# Reading a nanobody interface on a putative quinol monooxygenase

A tryptophan set in an alanine-rich helical surface was the landmark of this site, offering a broad ring among small side chains. The target was a putative quinol monooxygenase from Plasticicumulans sp., and the binder was a nanobody of 125 residues. Every structure and binding outcome described here was computed rather than measured.

Target sequence: MLTVIARIEARPEFAACLKQAMLALLAPTRAEPGCLAYELLESSDDPALIFFHERWADRDALEAHWQSAHLLAYRDATKGWIDRRELTVLRPVEP

Starting binder sequence: QVQLVESGGGSVQAGGSLRLSCVASGDTLSGYIMGWFRQAPGKEREGVAALDVSEGKAYYADSVKGRFTVSLDNAKNTVYLQMNSLKPEDTALYYCAAFRFLSTDGLYILTGNYWGQGTQVTVSA

Modelled complex:
Amino acid sequence: MLTVIARIEARPEFAACLKQAMLALLAPTRAEPGCLAYELLESSDDPALIFFHERWADRDALEAHWQSAHLLAYRDATKGWIDRRELTVLRPVEP
Amino acid sequence: QVQLVESGGGSVQAGGSLRLSCVASGDTLSGYIMGWFRQAPGKEREGVAALDVSEGKAYYADSVKGRFTVSLDNAKNTVYLQMNSLKPEDTALYYCAAFRFLSTDGLYILTGNYWGQGTQVTVSA
């Protein structure tokens, strides 16, 4: 099981347009095989600081997601509205 | 299938005006967000203006607020970018884009992503 945190710094003046495109990702992504959770979150202090918090069954599911038509279309549509994006793939710490 | 053709670019002195046009064919623009983007040499493409057609709401980069206006002529299926008080920093290749969103059966999805070829704007000091 993998956790993914995607940190997105929107250009503030386009944050509303960007969030519309981000919201359009939720249903198709949640329907993907191996998607366990997919949440869109924003900072309570900065509406231009936005996060996806994701859980995936395995690496194969995550890699299939990265090649999905809906994600690729989203990336192409929104790249001009984003200042910075940082993705972190995580696993549980085991004792 | 949507095709977008930009026109209206050219050379102008600082302080001048230009109006860019983006003629859309293949669909009506209801349910679209229309965007204007620009890319200067050596820089990443950036958003300049956007229009949520259904809501009639416009968005502008801070660098162009008060100088640029985005508008739609439904009869001509054409989006405009009126650019006033142009500065040398506005020199770039300008692109029109169309993003189709669909809400059906409780689903909200992006179903289309279309780009024009670009039109050059050059502003001399």

Residues were numbered sequentially along each chain, without an antibody numbering scheme. In the starting model that tryptophan, target W81, met binder I33, F37 and F99. The binder's CDR2 loop lay against target F14, A16 and C17, while CDR3 reached across the target's helical stretches from Q20 to P28 and from A73 to W81. The starting binder served as the current lead until a better design replaced it.

## The helix bearing target W81

The first design carried N113→E in CDR3. The asparagine had hydrogen-bonded to the backbone of target A73 and to target D76, against which it also rested. Predicted engagement of the target waned sharply. No reliable pose emerged, but a plausible cause was repulsion between the new carboxylate and target D76. The edit was dropped.

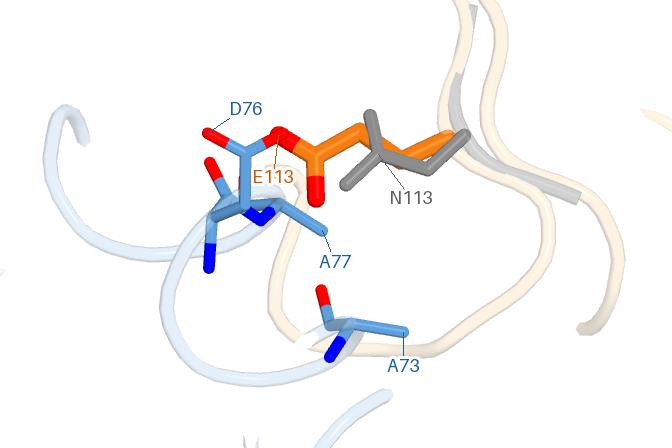
Binder N113→E beside target A73, D76 and A77, with the old side chain in gray, the new one in orange and target residues in blue. Only one of the repeated predictions is pictured each time, with dashes for its possible hydrogen bonds; the text counts only contacts that most of the models share.

The next design made I33→R in CDR1, where isoleucine had touched target Q20 and W81. This edit, when placed in the current lead, shifted modelled binding very unfavorably, and I33 stayed. The variant could not be placed with confidence. A long, charged side chain probably fitted poorly where a compact hydrocarbon had met the tryptophan ring.

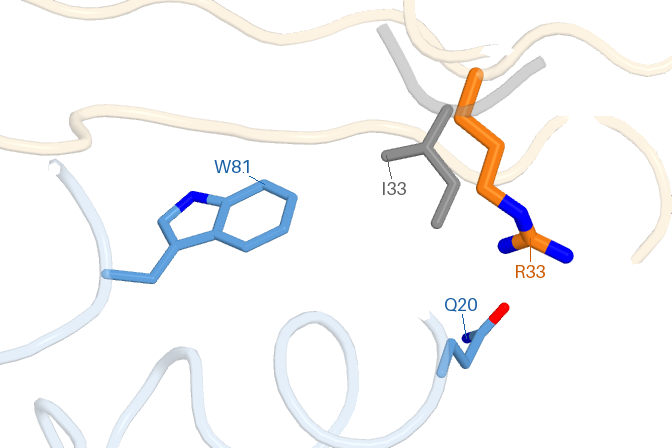
Binder I33→R beside target Q20 and W81.

In CDR3, F99→L replaced a phenylalanine that lay against target A77 and W81. It seemed that the edit left predicted affinity higher, and this design became the current lead. Leucine touched the same target residues, so the contacts alone did not explain the gain. A smaller nonpolar side chain may simply have settled there more easily.

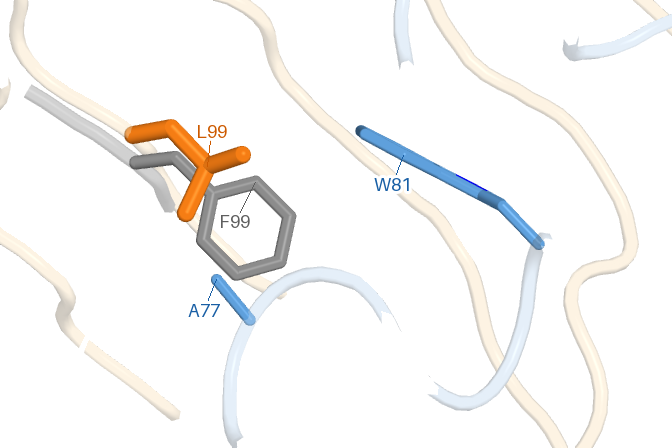
Binder F99→L beside target A77 and W81.

The following design combined F101→R and N113→P. Binder F101 had covered target Q20, A21 and A24, while N113 had hydrogen-bonded to target A73 and D76 and now touched A77. With these edits engineered in, the target was predicted to find the binder a much looser partner, and neither was kept.

Arginine formed a hydrogen bond to target Q20 but gave up the ring's packing. Proline rested on target A73, D76 and A77 without hydrogen bonds. Elsewhere, binder L110 gained target A24, and binder L99 lost target W81. Lost nonpolar contact or a loop constrained by proline could each have been responsible.

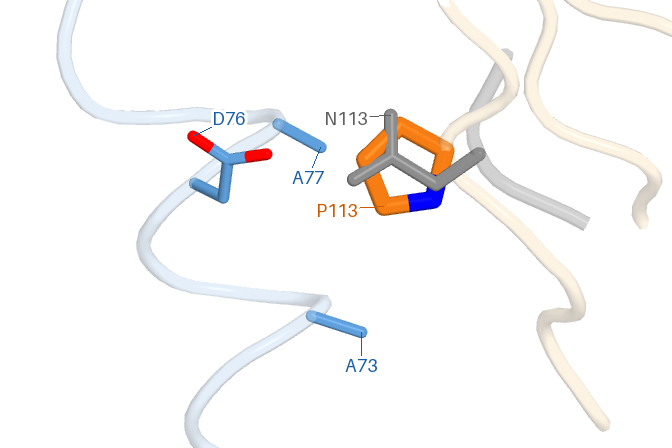
Binder N113→P beside target A73, D76 and A77.

Another CDR3 design, L110→H, changed a leucine that had leaned on target A73. Once histidine was introduced, the computed interaction weakened greatly, so leucine remained. There was no dependable structure to inspect, although a polar ring was plausibly a poor substitute for leucine beside an alanine methyl group.

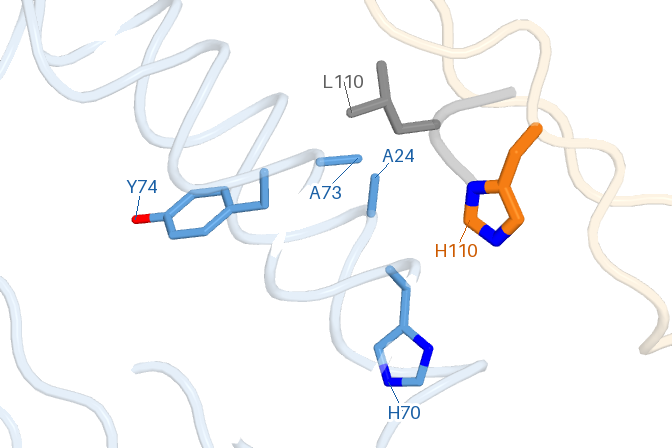
Binder L110→H among target A24, H70, A73 and Y74.

## The target surface from F14 to P28

The edits Y59→F and F101→T came together. Binder Y59 in CDR2 had covered target F14, A16 and C17, and binder F101 had covered target Q20, A21 and A24. The variant's predicted affinity, compared with that of the current lead, was far lower, and both edits were discarded. No trustworthy pose was found. One edit removed only a hydroxyl, whereas the other traded a whole ring for a small polar group, but this design could not separate their effects.

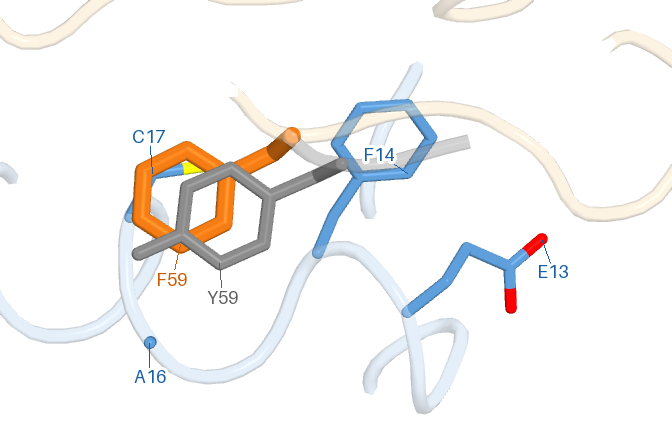
Binder Y59→F beside target E13, F14, A16 and C17.

Next, I109→V shortened a CDR3 side chain that had touched target P28. Modelled engagement of the target persisted essentially unchanged, and the current lead kept isoleucine. Valine still reached target P28, suggesting that the extra carbon of isoleucine contributed little.

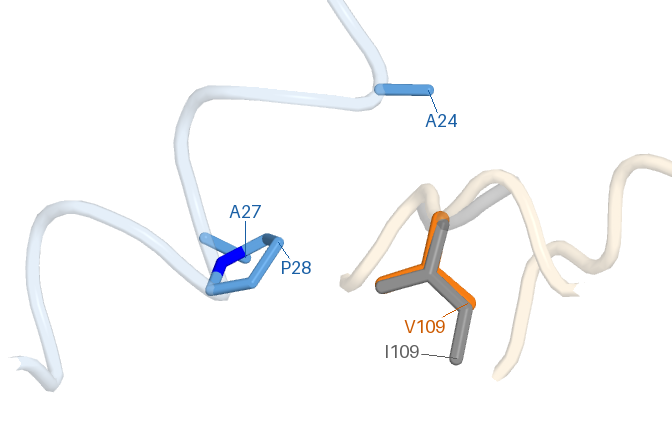
Binder I109→V near target A24, A27 and P28.

Its neighbor was edited by Y108→W, replacing a tyrosine that lay over target Q20, L23 and A24. Placed in the current lead, the edit shifted predicted binding strongly for the worse and was set aside. Tryptophan still touched target L23 and A24 and hydrogen-bonded to the backbone of Q20, while binder E46 gained a salt bridge with target R11. These contacts did not readily explain so large a loss, though packing against target Q20 had disappeared. New polar contacts were evidently no guarantee of a better design.

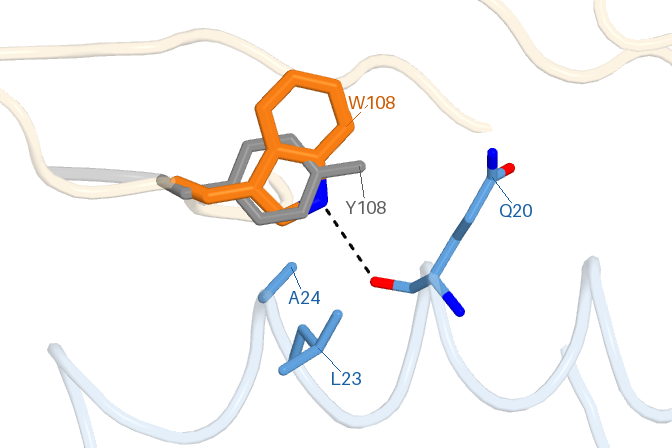
Binder Y108→W beside target Q20, L23 and A24.

Another design paired F101→I with L107→V. Binder F101 had rested on target Q20, A21 and A24, whereas binder L107 had only grazed target A27. The pair seemed to leave computed affinity about where it was, and it was not carried forward. Isoleucine retained target Q20 and A21, valine still brushed target A27, and binder I33 lost its contact with target W81. At least in this pairing, position 101 apparently managed without a ring when it stayed hydrophobic.

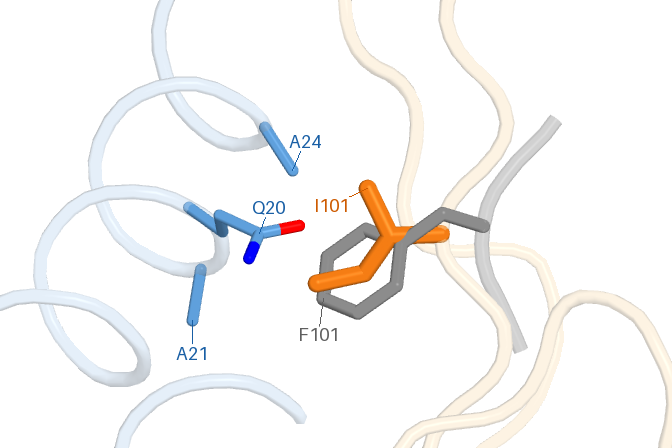
Binder F101→I beside target Q20, A21 and A24.

The single edit F101→E then put an acid in place of the ring that covered target Q20, A21 and A24. With glutamate built in, the target was expected to find the binder a far looser partner, and phenylalanine stayed. No convincing complex emerged. Burying a carboxylate against alanines would probably have cost it its water without supplying a compensating charge.

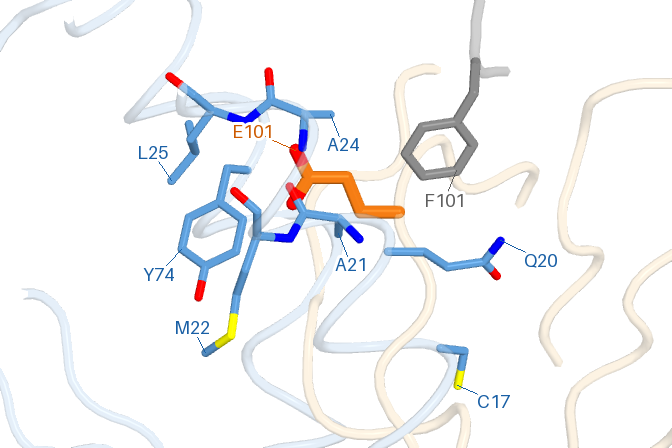
Binder F101→E among target C17, Q20, A21, A24 and L25.

The next design joined D52→Y in CDR2 with F101→Y. The aspartate had scarcely reached target Q20, and the phenylalanine had met target Q20, A21 and A24. Once both tyrosines were introduced, the predicted interaction weakened severely, and the current lead stood. The binder's placement was uncertain. A rigid ring at position 52 might have crowded the helix, or a hydroxyl at 101 might have been buried without a partner.

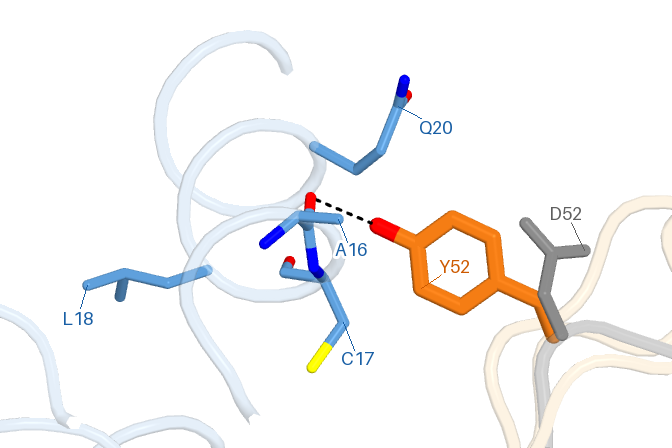
Binder D52→Y beside target A16, C17, L18 and Q20.

The edits A50→G and Y108→V both made side chains smaller. Binder A50 had touched target F14, and binder Y108 had spanned target Q20, L23 and A24. Seemingly, this variant's modelled affinity was much lower than that of the current lead, and it was abandoned. Without a reliable pose, lost packing at either position was a reasonable guess, as was added flexibility from glycine.

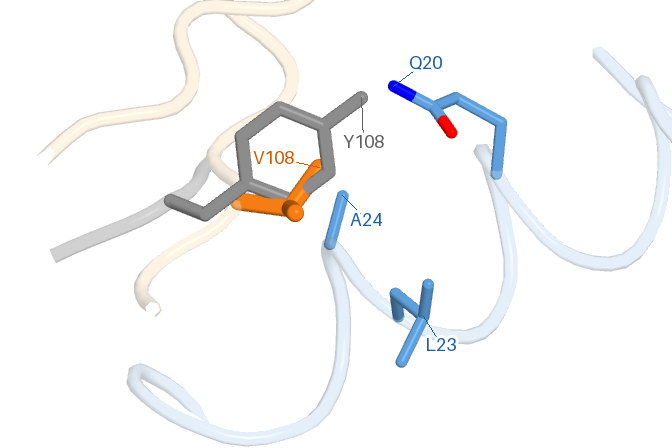
Binder Y108→V beside target Q20, L23 and A24.

With Y59→L, an aliphatic side chain replaced the ring lying on target F14, A16 and C17. Computed engagement of the target fell steeply, so tyrosine was retained. Leucine reached only target F14, and binder N113 lost its packing against target A77. The breadth of an aromatic ring was probably needed to span this patch.

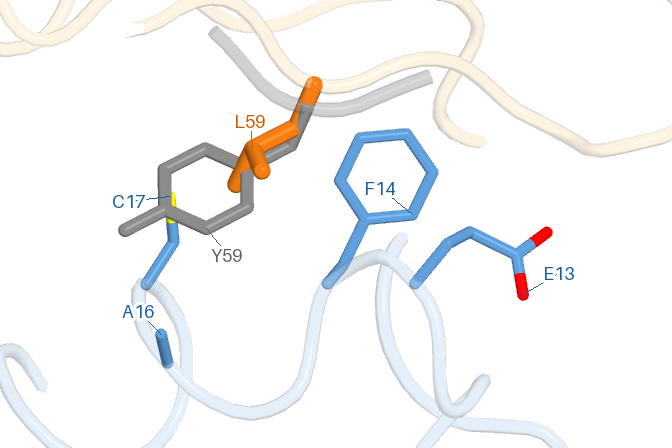
Binder Y59→L beside target E13, F14, A16 and C17.

A further CDR2 design combined D52→M and A58→T. Binder D52 had only skimmed target Q20, and binder A58 had made no lasting contact with the target. These edits, when placed in the current lead, shifted predicted binding favorably, and both were carried forward.

Methionine lay against target A16 and C17, while threonine still lacked a steady contact. Binder Y108 gained a hydrogen bond to target Q20, and binder E46 a salt bridge with target R11. A flexible nonpolar chain adapting to the helix was an attractive explanation, although neither edit was tested alone.

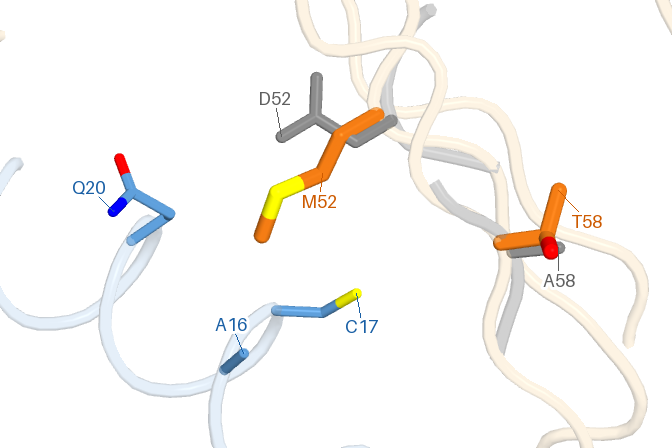
Binder D52→M and A58→T, shown with target A16, C17 and Q20.

## Across both helical stretches

Back in CDR3, I109→L was paired with N113→V. In the current lead, I109 only brushed target A24 and P28, while N113 hydrogen-bonded to target D76 and the backbone of A73 and touched A77. It appeared that the pair left expected affinity higher, and this design became the current lead.

Leucine settled against target P28, and valine against target A73 and A77. Binder M52 gained target Q20, while binder E46 lost its salt bridge with target R11. The asparagine's hydrogen bonds were thus dispensable in this pairing, perhaps because nonpolar contact with alanines and proline made up for them. The share owed to each edit remained unknown.

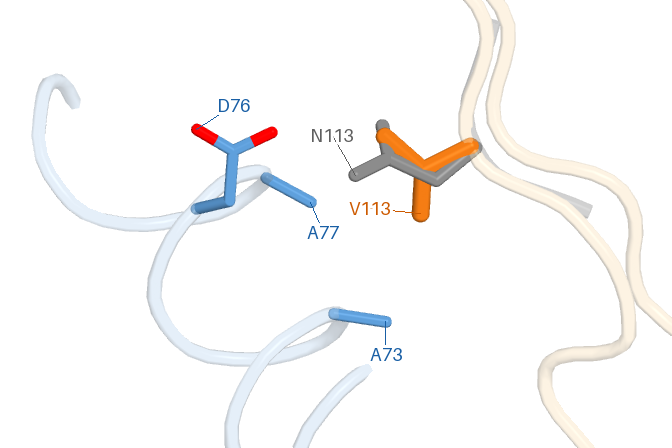
Binder N113→V beside target A73, D76 and A77.

The edit Y59→F was then tried alongside L99→V. Binder Y59 had covered target F14, A16 and C17, and binder L99 had met target A77 and W81. With both edits engineered in, the target was predicted to find the binder a roughly unchanged partner, and neither was adopted. Phenylalanine preserved the tyrosine's contacts, while valine kept target A77 but lost W81. The hydroxyl at position 59 therefore seemed unimportant, which pointed to F101→T as the likelier cause of the earlier loss with Y59→F.

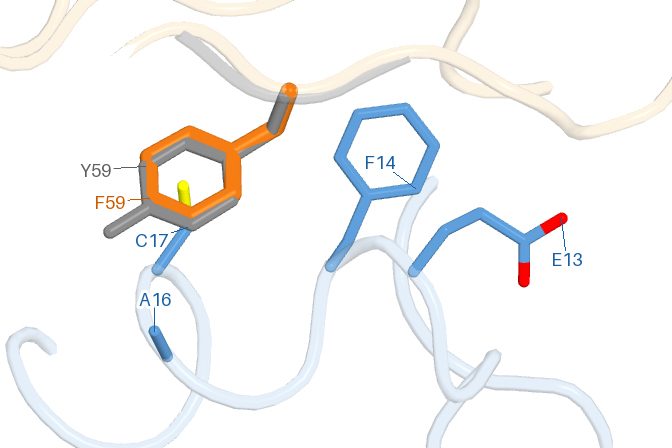
Binder Y59→F near target E13, F14, A16 and C17.

## The whole interface

The best design overall carried D52→M, A58→T, F99→L, I109→L and N113→V. Its interface was modelled with confidence, and its predicted binding was far better than that of the starting binder.

Final binder sequence: QVQLVESGGGSVQAGGSLRLSCVASGDTLSGYIMGWFRQAPGKEREGVAALMVSEGKTYYADSVKGRFTVSLDNAKNTVYLQMNSLKPEDTALYYCAALRFLSTDGLYLLTGVYWGQGTQVTVSA

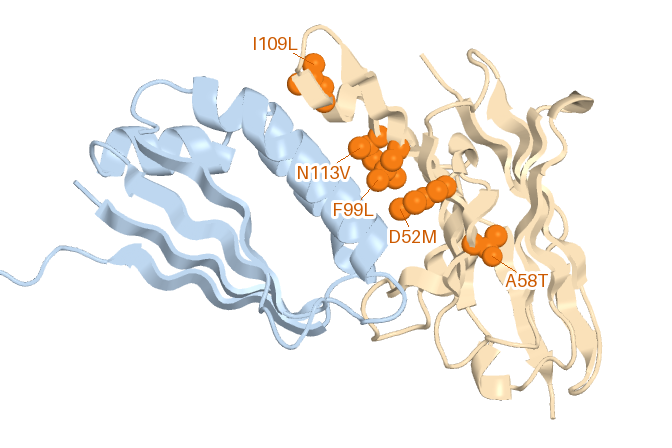
The whole final complex, with the target in pale blue, the binder in pale orange and side chains that differ from the start as orange spheres.

The predictions favored nonpolar side chains sized to fit the target's helical surface. Around target W81, they favored isoleucine at binder position 33 and leucine over phenylalanine at 99, alongside the unedited framework residue F37. Over target F14, A16 and C17, they favored an aromatic ring at binder position 59. Along target Q20 to A24, they favored a hydrophobic residue at binder position 101, either phenylalanine or apparently isoleucine, and tyrosine over tryptophan at 108. Leucine was preferred to histidine at binder position 110, near target A73 and Y74.

Within paired edits, the predictions also favored binder M52 against target A16, C17 and Q20, binder L109 against target P28, and binder V113 against target A73 and A77. They disfavored designs that put charge at binder positions 33 or 101, placed an acid beside target D76, or removed the ring at binder positions 59 or 108. On this site, they generally favored well-fitted hydrophobic contact over an extra hydrogen bond or salt bridge.